Designing a Minibinder for a Phage Tail Assembly Protein

How does a small helical protein hold on to a surface where greasy, polar and charged groups lie side by side? Covering hydrocarbon is usually rewarded, but every polar group stripped of its water needs a new partner. That was the problem posed by a site of helices and loops on our target, a phage tail assembly protein from Morganellaceae.

The target sequence was: MEKTKVVQLSKPIESNDGKEVYTEIHLHEPALIEVEQFYDAQAKSPNSSLPAMRLLIALVSNIPESVLKKMAITDFNVCREYLLVFLSGNPDFSSGSD

The starting binder, 75 residues long, was: NKYEEILAILAIIKKKLEPLIKIVEEQWEKAKKAGASEEEVKALQMASLYLRDLKDEVAEAEQKVEKAKAEEEAQ

Backbone model:
Amino acid sequence: MEKTKVVQLSKPIESNDGKEVYTEIHLHEPALIEVEQFYDAQAKSPNSSLPAMRLLIALVSNIPESVLKKMAITDFNVCREYLLVFLSGNPDFSSGSD
Amino acid sequence: NKYEEILAILAIIKKKLEPLIKIVEEQWEKAKKAGASEEEVKALQMASLYLRDLKDEVAEAEQKVEKAKAEEEAQ
């Protein structure tokens, strides 16, 4: 699995003031502390993993959550699939399956 | 009028957030270069992301108040 990934967005996302504009998202393999933050957020939102995954994407891309909320869901799922490989803890998931 | 007072308050908040974000980002970069603990580096990044998110929410609030003001003036 790549230690970094660049996700080309199907449409640009930007901050509400237009000062931060992104056409792609740069993700890196999460460190343990970032994974801990993901599980902490998951515990606070037990009915949906979307808020926790959005936070993890923010931590590994350095893009604020308010901007990430504007992603097309298909772009979000590309980020999610990359990051889920590192969260599985199962050696057989090294291939990046969802 | 009430909209102008709200906008003035929001502008003050945004003005205070900008240098705070700069300070936190500078501290984050200094911590990375100094080889600070992963915990310290991540806490500073999280503070930066939180403040940037808050600034963006203030910008959204400004847009909503501007819209309300424009609608009232069109009556």
């Amino acid at each position: 699995m790549e230690k970094t990934k660049v996700v080309q967005l199907s449409k640009p996302i930007e901050s509400n003031d237009g000062k931060e504009v992104y056409t792609e998202i740069h993700l890196h393999e999460p460190a343990l502390i970032e994974v801990e933050q993901f599980y902490d957020a998951q515990a606070k939102s037990p009915n949906s993993s979307l808020p926790a995954m959005r936070l993890l994407i923010a931590l590994v891309s350095n893009i604020p959550e308010s901007v990430l909320k504007k992603m097309a869901i298909t772009d979000f799922n590309v980020c999610r699939e990359y990051l889920l490989v590192f969260l599985s803890g199962n050696p057989d998931f090294s291939s990046g399956s969802d | 009028n009430k909209y102008e007072e709200i906008l003035a308050i929001l502008a003050i908040i945004k003005k205070k957030l900008e240098p705070l974000i700069k300070i936190v980002e500078e501290q984050w970069e200094k911590a990375k270069k100094a080889g600070a603990s992963e915990e310290e580096v991540k806490a500073l990044q999280m503070a930066s992301l939180y403040l940037r998110d808050l600034k963006d929410e203030v910008a959204e609030a400004e847009q909503k108040v501007e819209k309300a003001k424009a609608e009232e003036e069109a009556q």

All structures and binding effects here were computed, and none was measured. In each round a script edited the best binder so far, which I will call the incumbent.

Round one gave variant L49K, whose predicted target affinity was far lower than the incumbent's. Leu49, on the binder's second helix, had rested against the target's Leu59, Asn62, Ile63 and Pro64. With lysine there, no reliable bound structure emerged. Burying a charge in that largely nonpolar patch was probably too costly, and the starting design stayed.

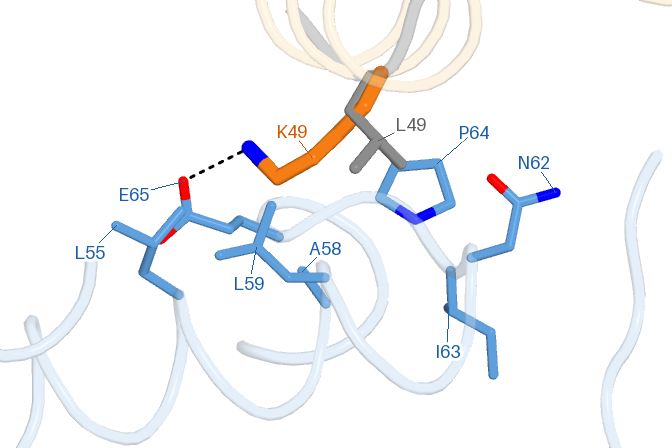
L49K is shown with the old side chain gray, the new one orange, and target residues including Leu59, Asn62, Ile63 and Pro64 blue. Each close-up shows one of several predicted models, with close polar atoms joined by dashes; only those that persist from model to model count as bonds in the text.

In round two, as a result of K42L, a great deal of predicted affinity was gained. Lys42, also on the binder's second helix, had lain against the target's Ile33 and Glu34, forming a salt bridge with the latter. Leucine gave up that bridge and settled against Ile33 and Gln37 of the target, while the binder's Asp53 gained a hydrogen bond to the backbone of target Glu65, close to its like charge. Exposed salt bridges often earn little, so covering Ile33 with hydrocarbon may have been the better bargain. This variant became the incumbent.

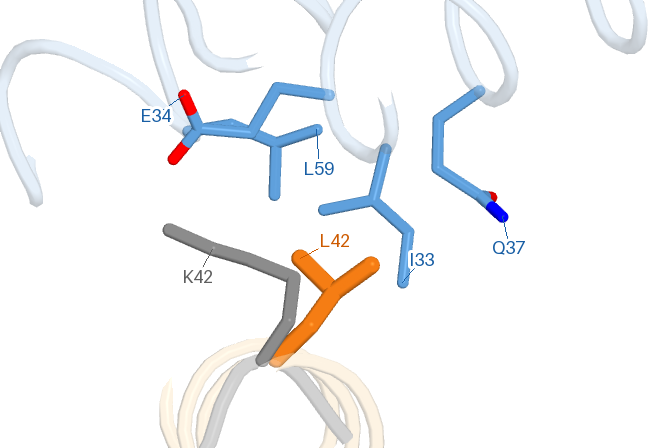
K42L is shown beside target Ile33, Glu34, Gln37 and Leu59.

In round three, the I9T variant's affinity was estimated to be close to the incumbent's. Neither side chain at this first-helix position kept in contact with the target, and the edit was dropped.

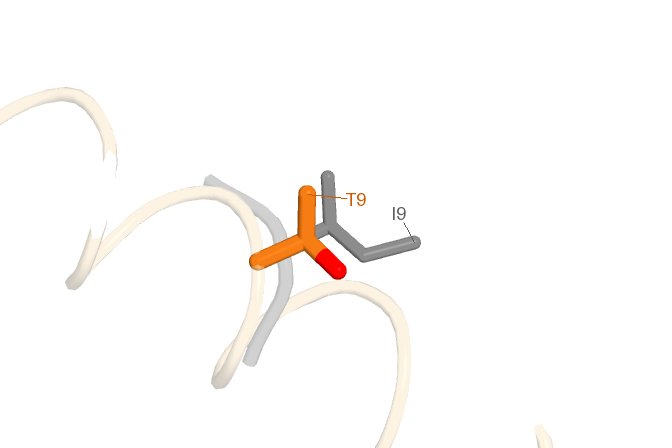
I9T is shown, with no target residue near enough to draw.

Round four produced Q45R, with lower predicted affinity than the incumbent. Gln45, on the binder's second helix, had hydrogen-bonded to the target's Asn62 and to the backbone of its Leu59. Arginine kept only the backbone bond, and although the binder's Arg52 picked up a bond to Asn62, its Leu42 and Asp53 lost contacts. A neutral amide, able both to donate and to accept, seemed the better fit, so glutamine stayed.

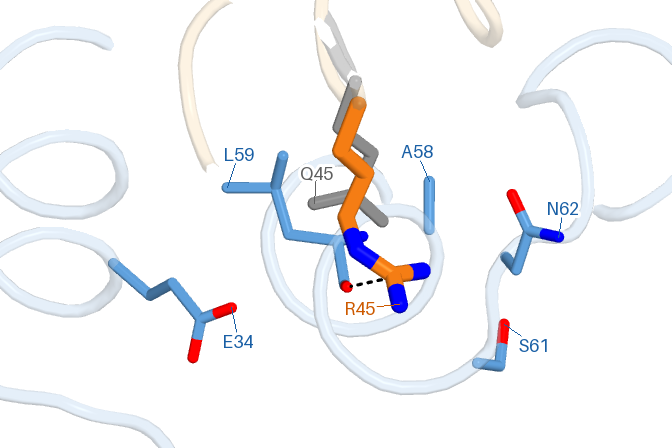
Q45R is shown among target residues including Leu59 and Asn62.

With L49S in round five, much predicted affinity was lost. The binder's Leu49 had covered the target's Ala58, Leu59, Asn62, Ile63 and Pro64, whereas the serine variant could not be placed on the target with any certainty. Serine is uncharged, which suggested that losing leucine's nonpolar bulk was damaging in itself. The incumbent stood.

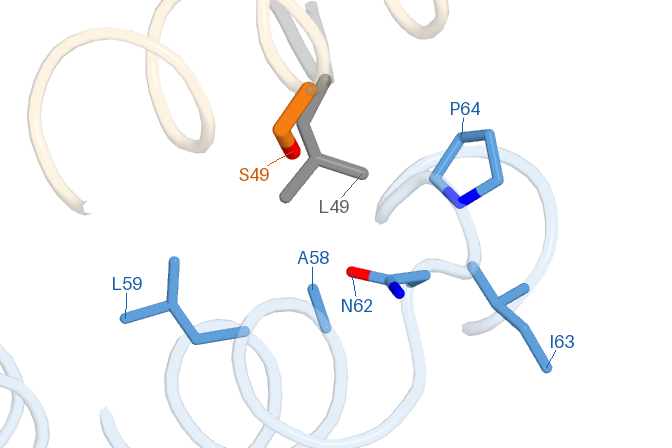
L49S is shown with target Ala58, Leu59, Asn62, Ile63 and Pro64.

Round six combined W28R and E57D, and affinity was estimated to be near the incumbent's. Trp28, on the binder's first helix, had leaned on the target's Asn62, which arginine only grazed. Position 57, on the second helix, had no lasting contact either way. The binder's Leu42 also slipped off target Gln37, but together these changes appeared to matter little, and neither edit was kept.

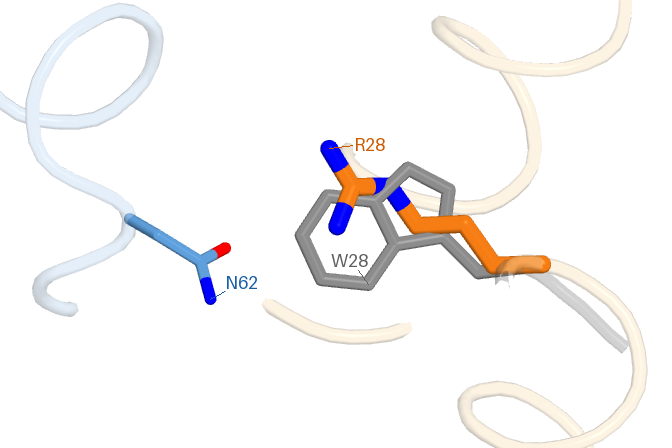
W28R is shown next to target Asn62.

Round seven paired L42I with L49F, and predicted affinity was far lower than the incumbent's. The binder's Ile42 still met the target's Ile33 and Gln37, adding Glu34, and its Phe49 touched the same residues as leucine had. The bond from binder Asp53 to the backbone of target Glu65 disappeared, but the contacts hardly explained so large a fall. Perhaps the ring was too bulky, or isoleucine's branching was awkward. The effects could not be separated, and both edits were discarded.

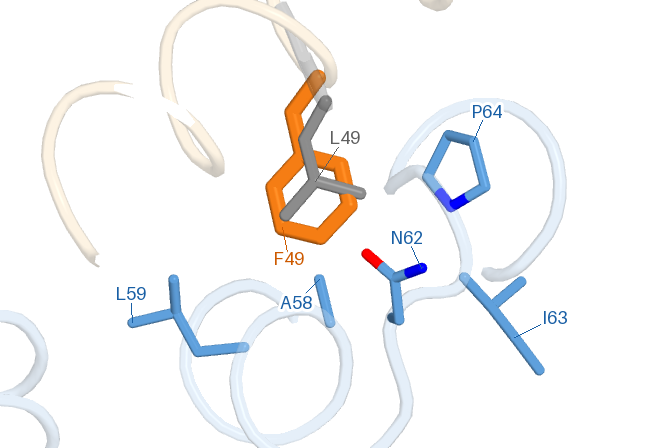
L49F is shown against target Ala58, Leu59, Asn62, Ile63 and Pro64.

As a result of A59V in round eight, predicted affinity was gained. Ala59, farther along the binder's second helix, had touched Asn16 in a target loop, and valine reached the neighboring Asp17 as well. That aspartate also formed a salt bridge with the binder's Lys55 and no longer sat close to the binder's negative Asp56. A slightly larger side chain plausibly fitted the loop more snugly, and A59V joined K42L in the incumbent.

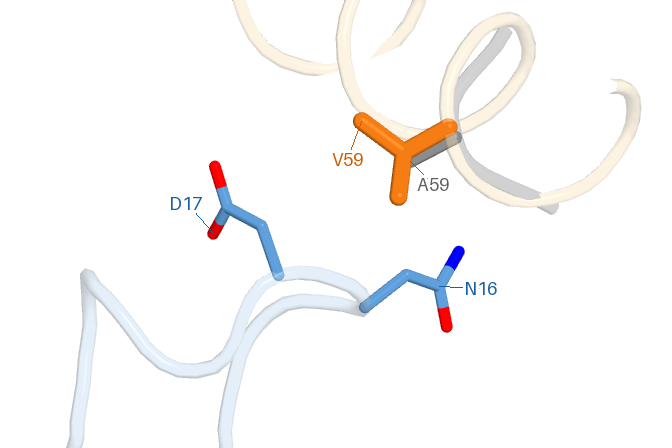
A59V is shown beside target Asn16 and Asp17.

In round nine, the K15G variant's affinity was estimated to be about that of the incumbent. This first-helix position made no persistent target contact before or after. Glycine tends to weaken helices, though no penalty was evident here, and the edit was not retained.

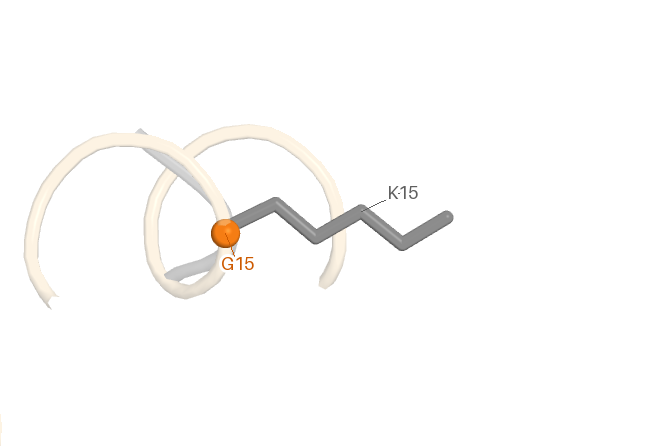
K15G is shown, with no target residue within drawing range.

Round ten brought Y50K and D53S, with higher predicted affinity than the incumbent. Both sat on the binder's second helix, where position 50 engaged the target steadily as neither tyrosine nor lysine. The binder's Asp53 had touched target Pro64 and hydrogen-bonded to target Ser66 and the backbones of Glu65 and Ser66, at the price of lying near Glu65's negative charge. Serine kept just the Ser66 backbone bond, and the bridge from binder Lys55 to target Asp17 vanished. Relief of repulsion may have outweighed those losses, although neither edit was tested alone. Both were carried forward.

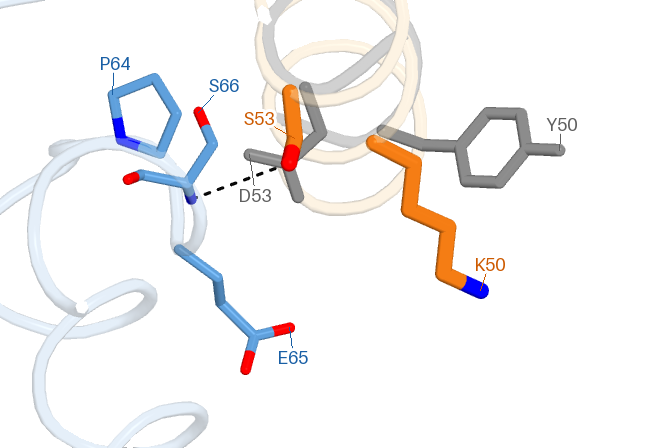
D53S and Y50K are shown with target Pro64, Glu65 and Ser66.

Through L49M and D56N in round eleven, a large amount of predicted affinity was lost. Methionine kept the target's Ala58, Leu59 and Asn62 but missed its Ile63. On the same binder helix, Asn56 reproduced aspartate's contacts with target Ser15, Asn16 and Ser66. That hinted at poorer packing by the unbranched methionine, but removal of the charge at position 56 could also have contributed. Neither edit survived.

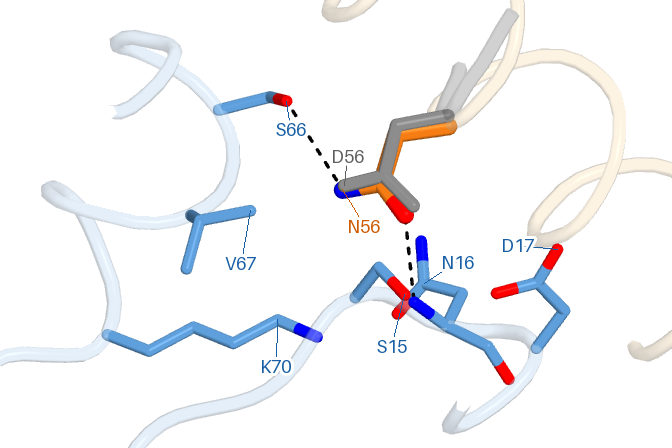
D56N is shown among target residues including Ser15, Asn16 and Ser66.

In round twelve, the Q45D variant's affinity was estimated to be below the incumbent's. Aspartate lost glutamine's hydrogen bonds to the target's Asn62 and Leu59 backbone, and put a negative charge near the target's Glu34. The binder's Leu42 and Met46 also came away from Leu59. With both arginine and aspartate faring worse, glutamine's reach and neutral amide looked important, and it stayed.

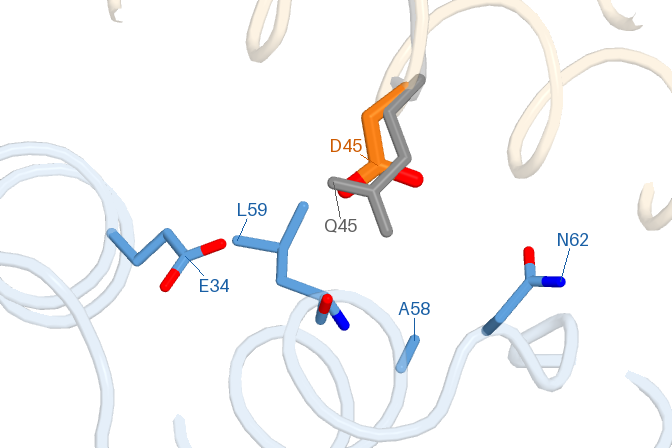
Q45D is shown with target Glu34, Ala58, Leu59 and Asn62.

Round thirteen gave D56Y, whose predicted affinity was lower than the incumbent's. The binder's Asp56 had nestled among the target's Ser15, Asn16 and Ser66, hydrogen-bonding to Ser66 and to both the side chain and backbone of Asn16. Of those bonds, tyrosine retained only the one from its own backbone to Asn16. It reached the target's Asp17 and Val67 and bonded to its Glu20, while binder Arg52 lost its bond to target Tyr22. The new contacts apparently could not replace the compact network, and the edit was rejected.

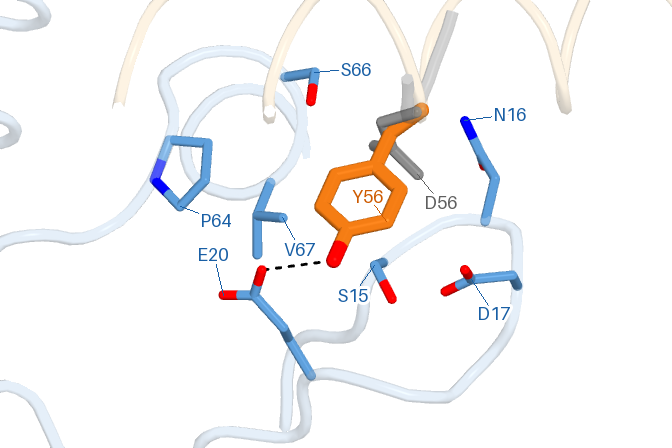
D56Y is shown among target residues including Asn16, Glu20, Ser66 and Val67.

As a result of Q63R in round fourteen, predicted affinity was neither gained nor lost. At this position, late in the binder's second helix, both residues hydrogen-bonded to the backbone of target Asn16. Arginine also lay against that residue, to no clear benefit, so the incumbent remained.

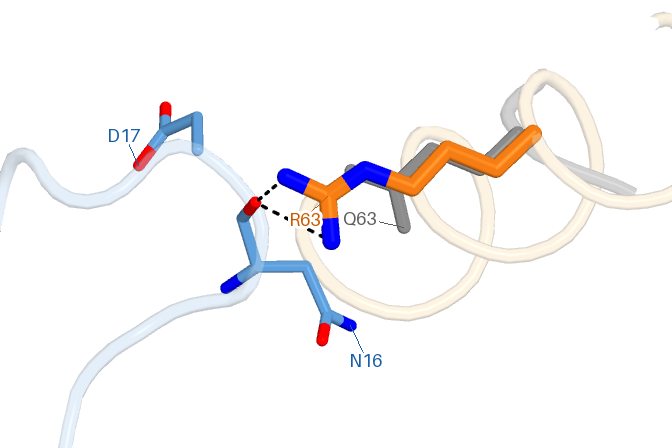
Q63R is shown beside target Asn16 and Asp17.

In round fifteen, the D56E variant's affinity was estimated to be lower than the incumbent's. Glutamate preserved the bonds to target Asn16 and formed a salt bridge with target Lys70, while binder Lys55 regained its bridge to target Asp17. However, glutamate lost the hydrogen bond to target Ser66 and brought its own charge near Asp17. Like tyrosine, it was probably too long to link Asn16 and Ser66, and aspartate was retained.

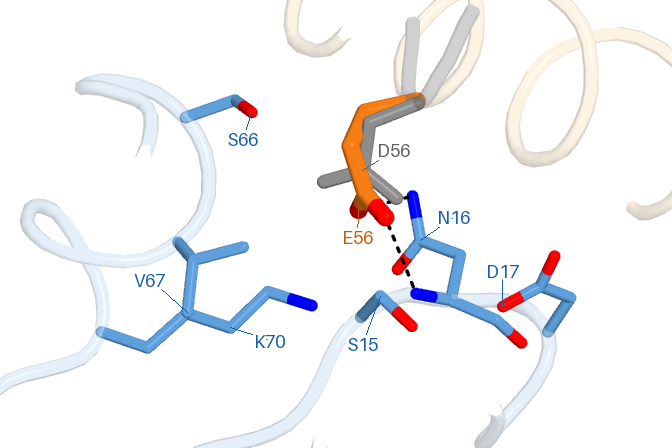
D56E is shown among target residues including Asn16, Asp17, Ser66 and Lys70.

Round sixteen produced L49Q, with far lower predicted affinity than the incumbent. Glutamine hydrogen-bonded to the target's Asn62 and Ala58 backbone, but of leucine's packing partners it kept only Ala58, and the binder's Gln45 lost its own bond to Asn62. Polar bonds seemed a poor exchange for a close nonpolar fit, and the edit was set aside.

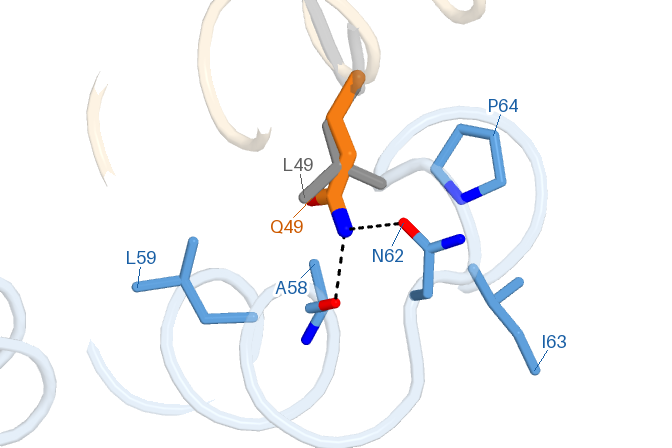
L49Q is shown with target Ala58, Leu59, Asn62, Ile63 and Pro64.

The best design overall therefore came from round ten and carried K42L, Y50K, D53S and A59V. Its interface was modelled with confidence, and its predicted affinity was far above that of the start.

Its sequence was: NKYEEILAILAIIKKKLEPLIKIVEEQWEKAKKAGASEEEVLALQMASLKLRSLKDEVVEAEQKVEKAKAEEEAQ

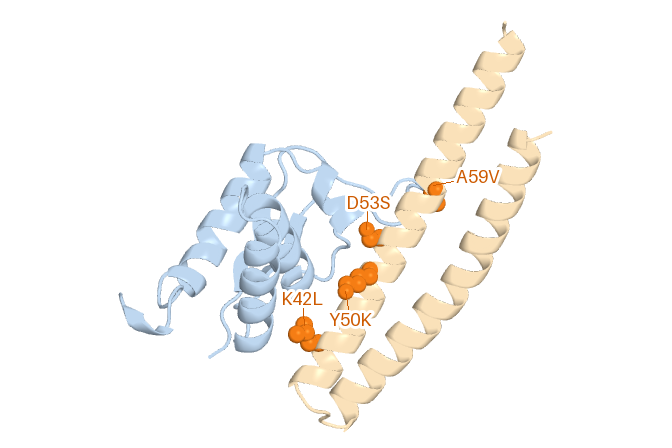
The final complex is shown with the target pale blue, the binder pale orange, and side chains that differ from the start as orange spheres.

So what did this target want? The predictions favored a binder whose second helix did most of the work. They favored leucine at position 49 against the target's Ala58, Leu59, Asn62 and Ile63, and leucine at 42 against its Ile33, Gln37 and Leu59. Around these they preferred polar residues of matched length: glutamine at 45 for the target's Asn62 and Leu59 backbone, and aspartate at 56 for its Asn16 and Ser66. Valine at 59 helped beside the target loop, and serine at 53 helped as a pair with lysine at 50. The binder's Met46 and Arg52 also made contacts but were never varied, while positions 9, 15, 28, 57 and 63 tolerated the edits tried.

Above all, the predictions argued against polar or charged residues at 49, and they gave no encouragement to phenylalanine or methionine there, though each came with another edit. They also disfavored arginine or aspartate at 45 and longer side chains at 56, even when those offered new hydrogen bonds or salt bridges.